# Mutating a helical minibinder against a bacterial ester cyclase

We start with a 93-residue minibinder that lays its first and third helices against a largely helical patch of its target, a bacterial ester cyclase.

The starting design: SMRERIAAISKEIRESIKRIFELADEGASDEEINEELTKFGELGSEYLENYGEDPTETEYLRLLGMFYALNDEFDLEDNEAMQKLKELLEARQ

The target: MTHTRTRDELVARLVRAGELEISGESQQEADSYFDTENFAFHGPDGFDSDYAGLTEYFQSIRAAFEDRTIRRGIIIAEGDRIACQTWIEGTFTGPFTHSPVGKLEPNGARIVWDLMNMFRFDNRGRLVEEFVRTDNRSFLRQLGAEVT

On the binder's first helix, Arg14, Ile17 and Phe21 cover the target from Glu25 to Ser32. On its third, Leu61 and Leu64 meet target Ala12, while Gly65 and Ala69 face target Tyr33. Salt bridges join binder Arg62, Asp72 and Glu73 to target Glu19, Arg13 and Arg126, respectively.

All the structures and effects here are computed, and none is confirmed by experiment. Each round mutates the best design so far, which we call the template.

## Round 1: aspartate 72 to glutamine

Changing aspartate 72 to glutamine, on the third helix, is strongly disfavored by the calculation. The aspartate pairs with target Arg13, whereas the mutant has no reliable placement on the target. Glutamine can hydrogen-bond but is neutral, so the negative charge probably matters. We keep the aspartate.

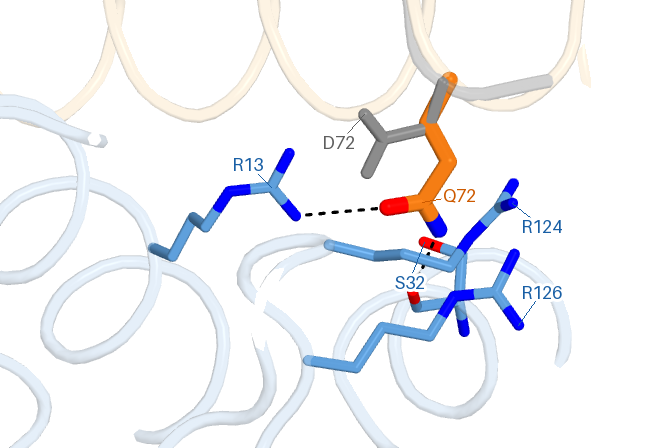
Aspartate 72 to glutamine, with the old side chain gray, the new one orange, and target Arg13, Ser32, Arg124 and Arg126 blue. Throughout, dashed lines are the polar contacts of just the one model drawn; the text goes by what most predictions agree on, which may be fewer bonds.

## Round 2: isoleucine 9 to alanine

The calculation favors isoleucine 9 to alanine, on the first helix, and this becomes our template. Neither side chain touches the target consistently, so the contacts do not explain the gain.

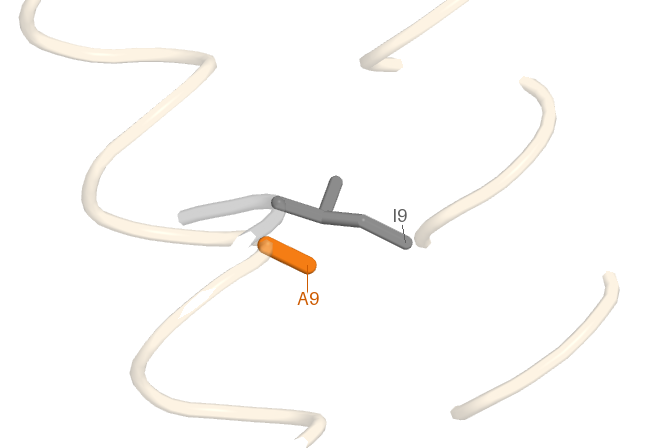
Isoleucine 9 to alanine, with no target residue near enough to draw.

## Round 3: Pro25, Ile66, Lys73 and Leu93

Aspartate 25 to proline, methionine 66 to isoleucine, glutamate 73 to lysine and glutamine 93 to leucine are together heavily disfavored, and we drop them. In the template, these positions meet target Gln28, Arg16, Arg126 and, faintly, Asp8, respectively. The mutant's position is uncertain. Lysine may repel Arg126 and proline may distort the first helix, but we cannot separate their effects.

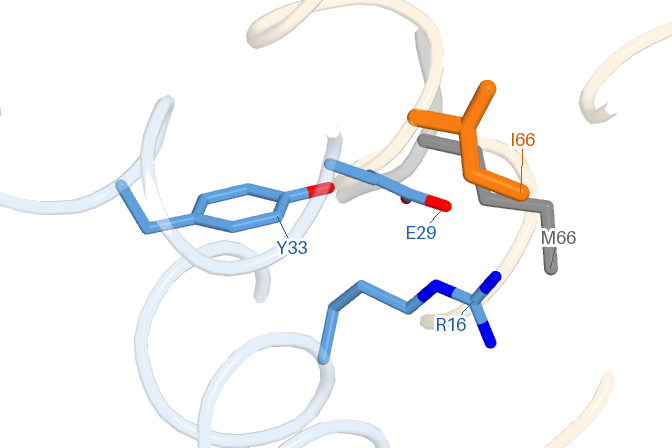
Methionine 66 to isoleucine, beside target Arg16, Glu29 and Tyr33.

## Round 4: methionine 66 to alanine

Methionine 66 to alanine, on the third helix, is disfavored by a wide margin. Methionine rests against target Arg16, and with alanine no dependable complex emerges. A methyl group is probably too short to reach the arginine's hydrocarbon stem. Met66 stays.

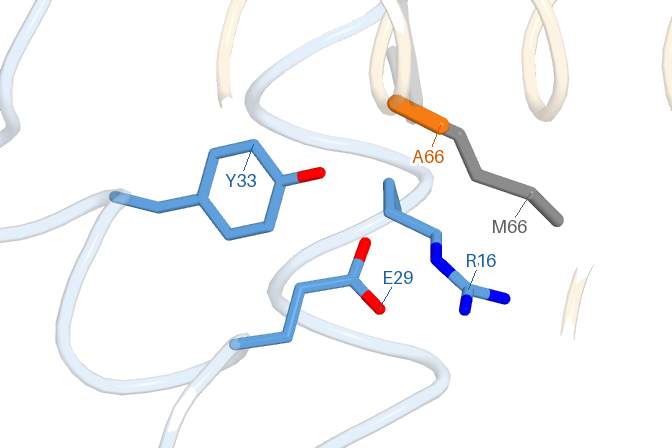
Methionine 66 to alanine, with target Arg16, Glu29 and Tyr33.

## Round 5: arginine 62 to serine

Arginine 62 to serine, one turn earlier, is favored and enters the template. The arginine forms a salt bridge with target Glu19 but also sits near the positive target Arg16. Serine holds Glu19 through a hydrogen bond instead. Relief from repulsion plausibly outweighs both the lost bridge and the lost packing of binder Glu73 against target Ser32.

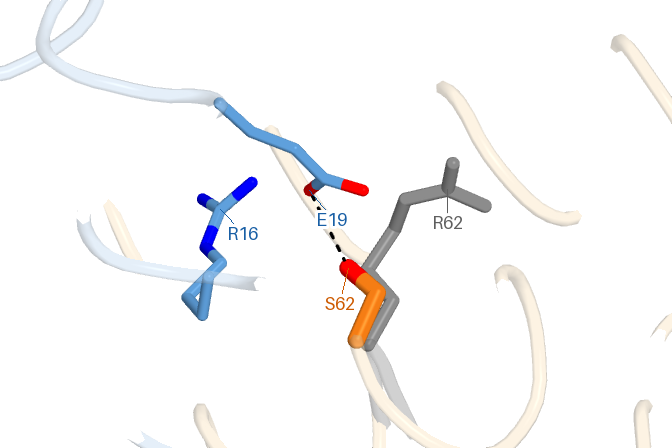
Arginine 62 to serine, near target Arg16 and Glu19.

## Round 6: tyrosine 68 to serine

The calculation is indifferent to tyrosine 68 to serine, on the third helix. Both residues lie against target Glu9 and Arg13, and serine adds hydrogen bonds to each. Binder Asp72 also gains a salt bridge to target Arg5. These polar contacts may simply compensate for the missing ring. The template keeps tyrosine.

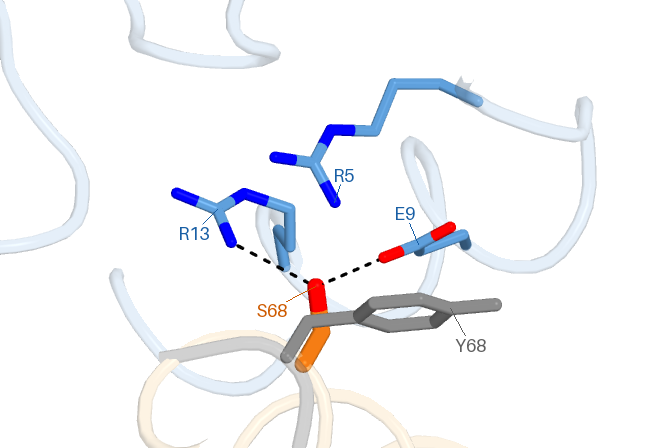
Tyrosine 68 to serine, with target Arg5, Glu9 and Arg13.

## Round 7: Asp18, Tyr21, Phe61 and Arg69

Next come lysine 18 to aspartate, phenylalanine 21 to tyrosine, leucine 61 to phenylalanine and alanine 69 to arginine. The set is strongly disfavored and is discarded, with no trustworthy arrangement to inspect. In the template, Leu61 fits against target Val11, Ala12 and Val15, and Ala69 against target Tyr33, so larger residues may crowd both sites. Aspartate might also repel target Glu25, whose backbone Lys18 hydrogen-bonds. No single cause is isolated.

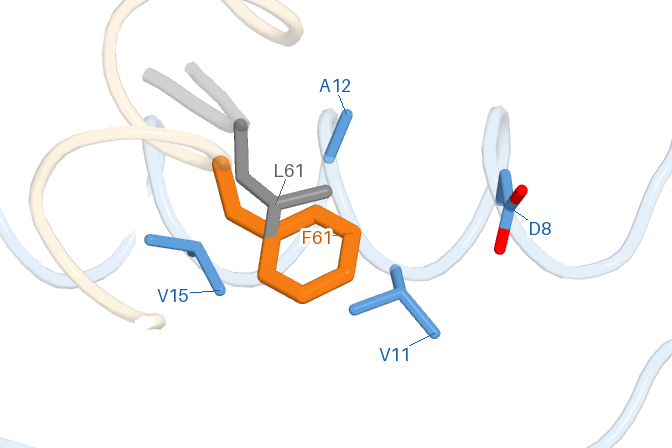
Leucine 61 to phenylalanine, among target Asp8, Val11, Ala12 and Val15.

## Round 8: Arg18, Tyr21, Ser65 and Gln69

Lysine 18 to arginine, phenylalanine 21 to tyrosine, glycine 65 to serine and alanine 69 to glutamine are sharply disfavored as a group, so the template stands. Target Tyr33 normally hydrogen-bonds to the backbone of binder Gly65 and touches Ala69, but the mutant cannot be placed with confidence. Added bulk could block that close approach, although the first-helix mutations may contribute.

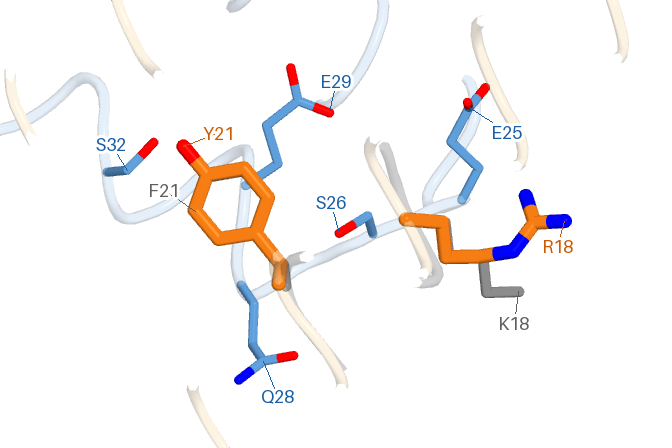
Phenylalanine 21 to tyrosine and lysine 18 to arginine, with target Glu25, Ser26, Gln28 and Ser32.

## Round 9: tyrosine 68 to phenylalanine

Tyrosine 68 to phenylalanine is neither favored nor disfavored, and we do not adopt it. Either ring leans on target Glu9 and Arg13, which suggests that the tyrosine hydroxyl adds little.

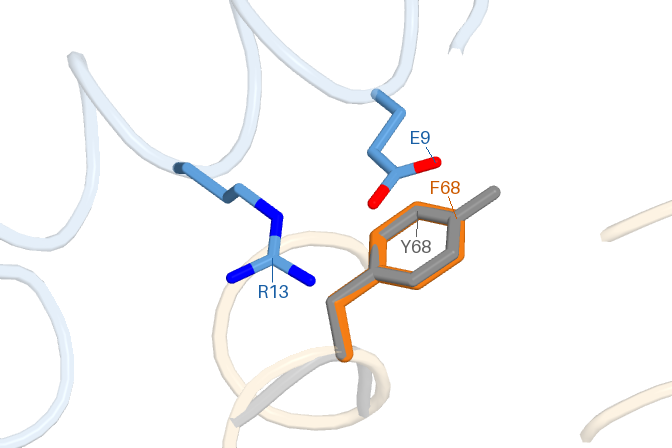
Tyrosine 68 to phenylalanine, beside target Glu9 and Arg13.

## Round 10: tyrosine 68 to arginine

At the same position, tyrosine 68 to arginine is strongly disfavored. The ring's packing against target Glu9 and Arg13 gives way to an uncertain complex. Since serine and phenylalanine are both tolerated, the likely trouble is a long, positive side chain beside Arg13. The template is unchanged.

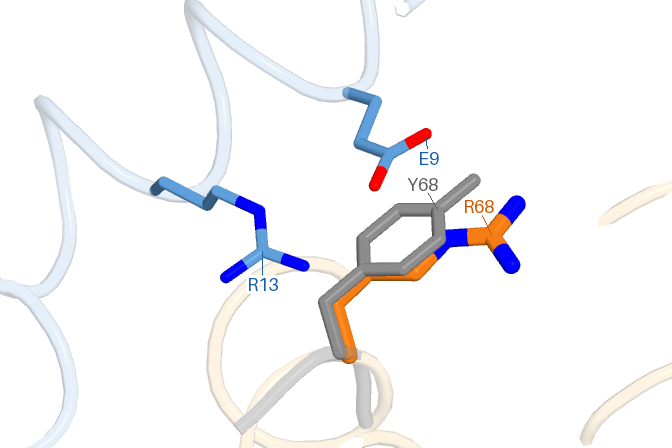
Tyrosine 68 to arginine, near target Glu9 and Arg13.

## Round 11: His25, Glu54, Ser68 and Met93

Now take aspartate 25 to histidine, aspartate 54 to glutamate, tyrosine 68 to serine and glutamine 93 to methionine. The calculation favors the combination, and all four carry forward.

His25 keeps the contact with target Gln28, while loop position 54 still has no lasting partner. Ser68 hydrogen-bonds to target Glu9 and Arg13, with a backbone hydrogen bond to the latter as well. Terminal Met93 settles against target Asp8, which glutamine only grazes.

Elsewhere, binder Lys18 picks up target Ser26, and binder Asp72 trades target Arg13 for salt bridges with Arg124 and Arg126. Ser68 alone is neutral, so the gain presumably needs at least one of its companions, though we cannot say which.

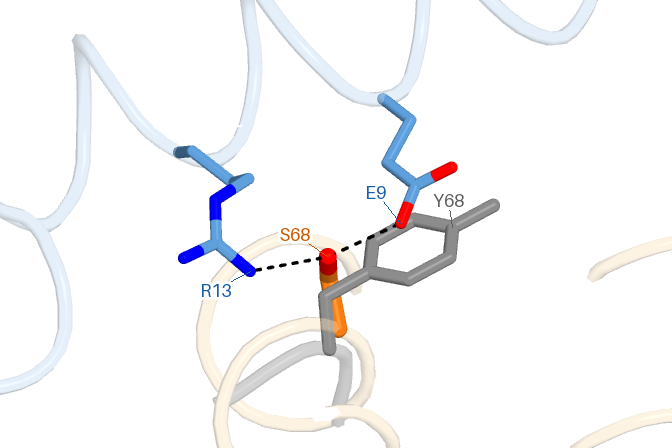
Tyrosine 68 to serine, with target Glu9 and Arg13.

## Round 12: arginine 14 to serine

Arginine 14 to serine, on the first helix, comes out about even. Arginine lies along target Arg16 and Glu25, bringing like charges together at the first and forming a salt bridge with the second. Serine just hydrogen-bonds to Arg16. Lost attraction and relieved repulsion may cancel. We retain Arg14.

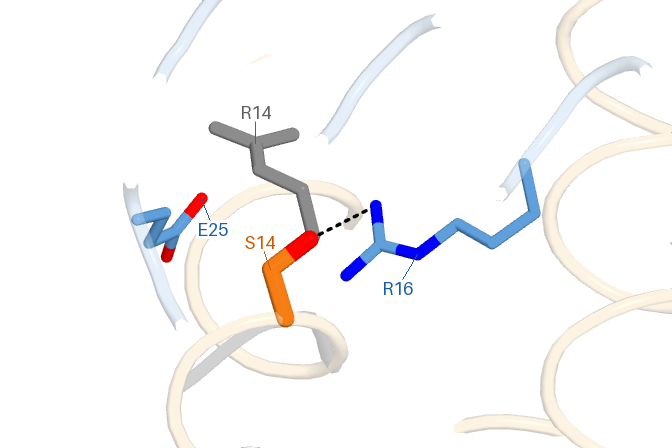
Arginine 14 to serine, near target Arg16 and Glu25.

## Round 13: phenylalanine 21 to tyrosine

On its own, phenylalanine 21 to tyrosine makes little difference to the calculation, and Phe21 remains. Both rings cover target Gln28, Glu29 and Ser32. The hydroxyl adds a hydrogen bond to Ser32, while binder Lys18 loses target Ser26. This mutation alone is therefore unlikely to explain rounds 7 and 8.

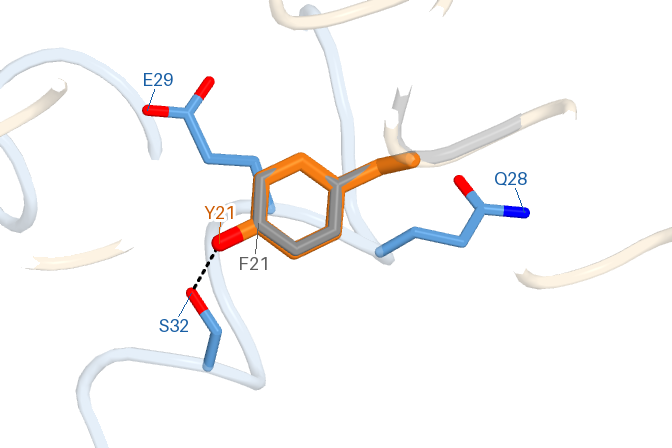
Phenylalanine 21 to tyrosine, with target Gln28, Glu29 and Ser32.

## Round 14: isoleucine 17 to leucine

The calculation disfavors isoleucine 17 to leucine, also on the first helix, so we keep isoleucine. Both isomers touch target Glu29, but binder Lys18 loses target Ser26. That same loss is harmless in round 13, so the contacts leave this result unexplained. Different branching may alter the fit.

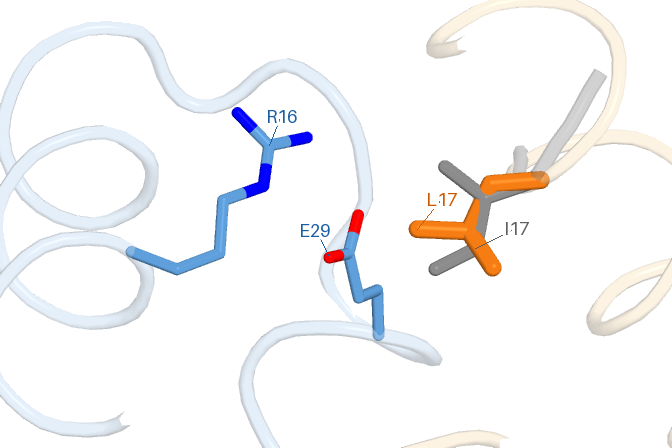
Isoleucine 17 to leucine, beside target Arg16 and Glu29.

## Round 15: His21, Gln68, Trp72 and Lys93

Phenylalanine 21 to histidine, serine 68 to glutamine, aspartate 72 to tryptophan and methionine 93 to lysine are jointly disfavored by a large margin, and none is kept. The mutant finds no convincing seat on the target. Tryptophan cannot replace the salt bridges to target Arg124 and Arg126, which echoes round 1, but all four mutations alter contact residues and any could contribute.

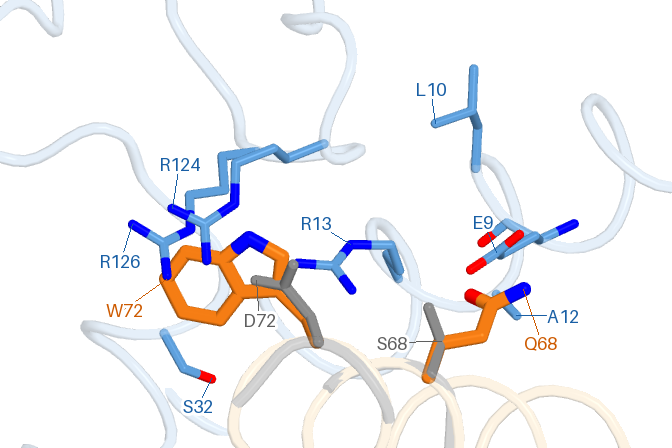
Aspartate 72 to tryptophan and serine 68 to glutamine, laid onto the earlier design's pose near target Glu9, Arg13, Arg124 and Arg126.

## Round 16: leucine 64 to methionine

Leucine 64 to methionine, on the third helix, is essentially neutral and is not taken up. Leucine touches target Asp8 and Ala12, and methionine only Ala12. Hydrophobic cover over that alanine may be enough.

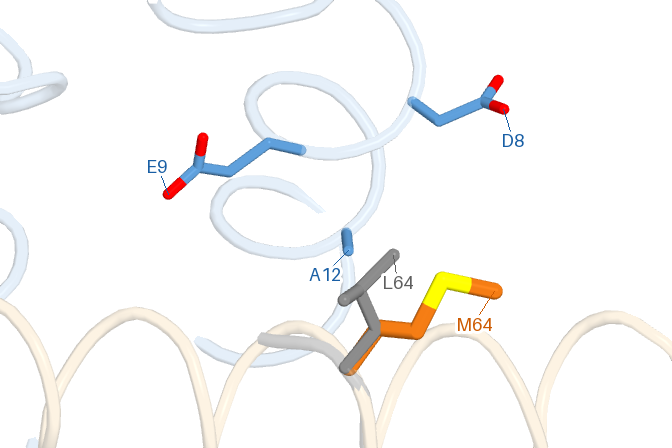
Leucine 64 to methionine, with target Asp8, Glu9 and Ala12.

## What this target wants from a binder

The best design is the template from round 11, which the calculation strongly favors over the start and whose predicted interface is confident. Its new residues are Ala9, His25, Glu54, Ser62, Ser68 and Met93.

The final design: SMRERIAAASKEIRESIKRIFELAHEGASDEEINEELTKFGELGSEYLENYGEEPTETEYLSLLGMFSALNDEFDLEDNEAMQKLKELLEARM

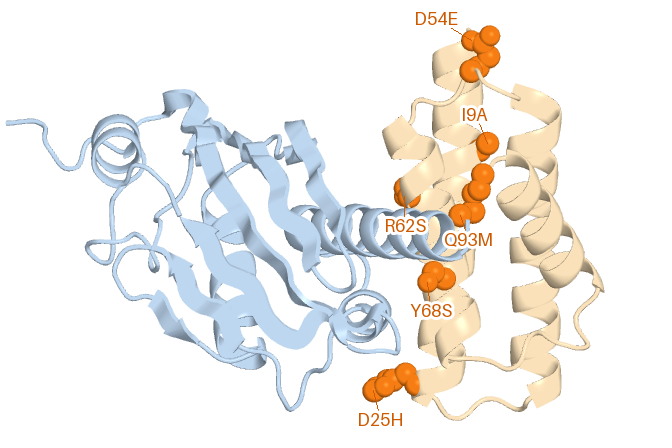
The final complex, with the target pale blue, the binder pale orange and side chains that differ from the start as orange spheres.

On the binder's third helix, the predictions favor aliphatic side chains at 61 and 64 around target Ala12, and methionine at 66 along target Arg16. Acidic Asp72 and Glu73 answer the target's arginines, and small Gly65 and Ala69 leave room for target Tyr33. Serine is preferred to arginine at 62, while 68 accepts serine or an uncharged ring. The evidence for 61, 65, 69 and 73 comes only from contacts and grouped mutations.

On the first helix, the predictions favor isoleucine over leucine at 17, and accept phenylalanine or tyrosine at 21 across target Gln28, Glu29 and Ser32.

For predicted binding, avoid neutralizing Asp72, trimming Met66 to alanine or placing arginine at 68, and be wary of bulk near target Tyr33. This surface sets acids beside arginines, so judge each binder charge by all of its neighbors.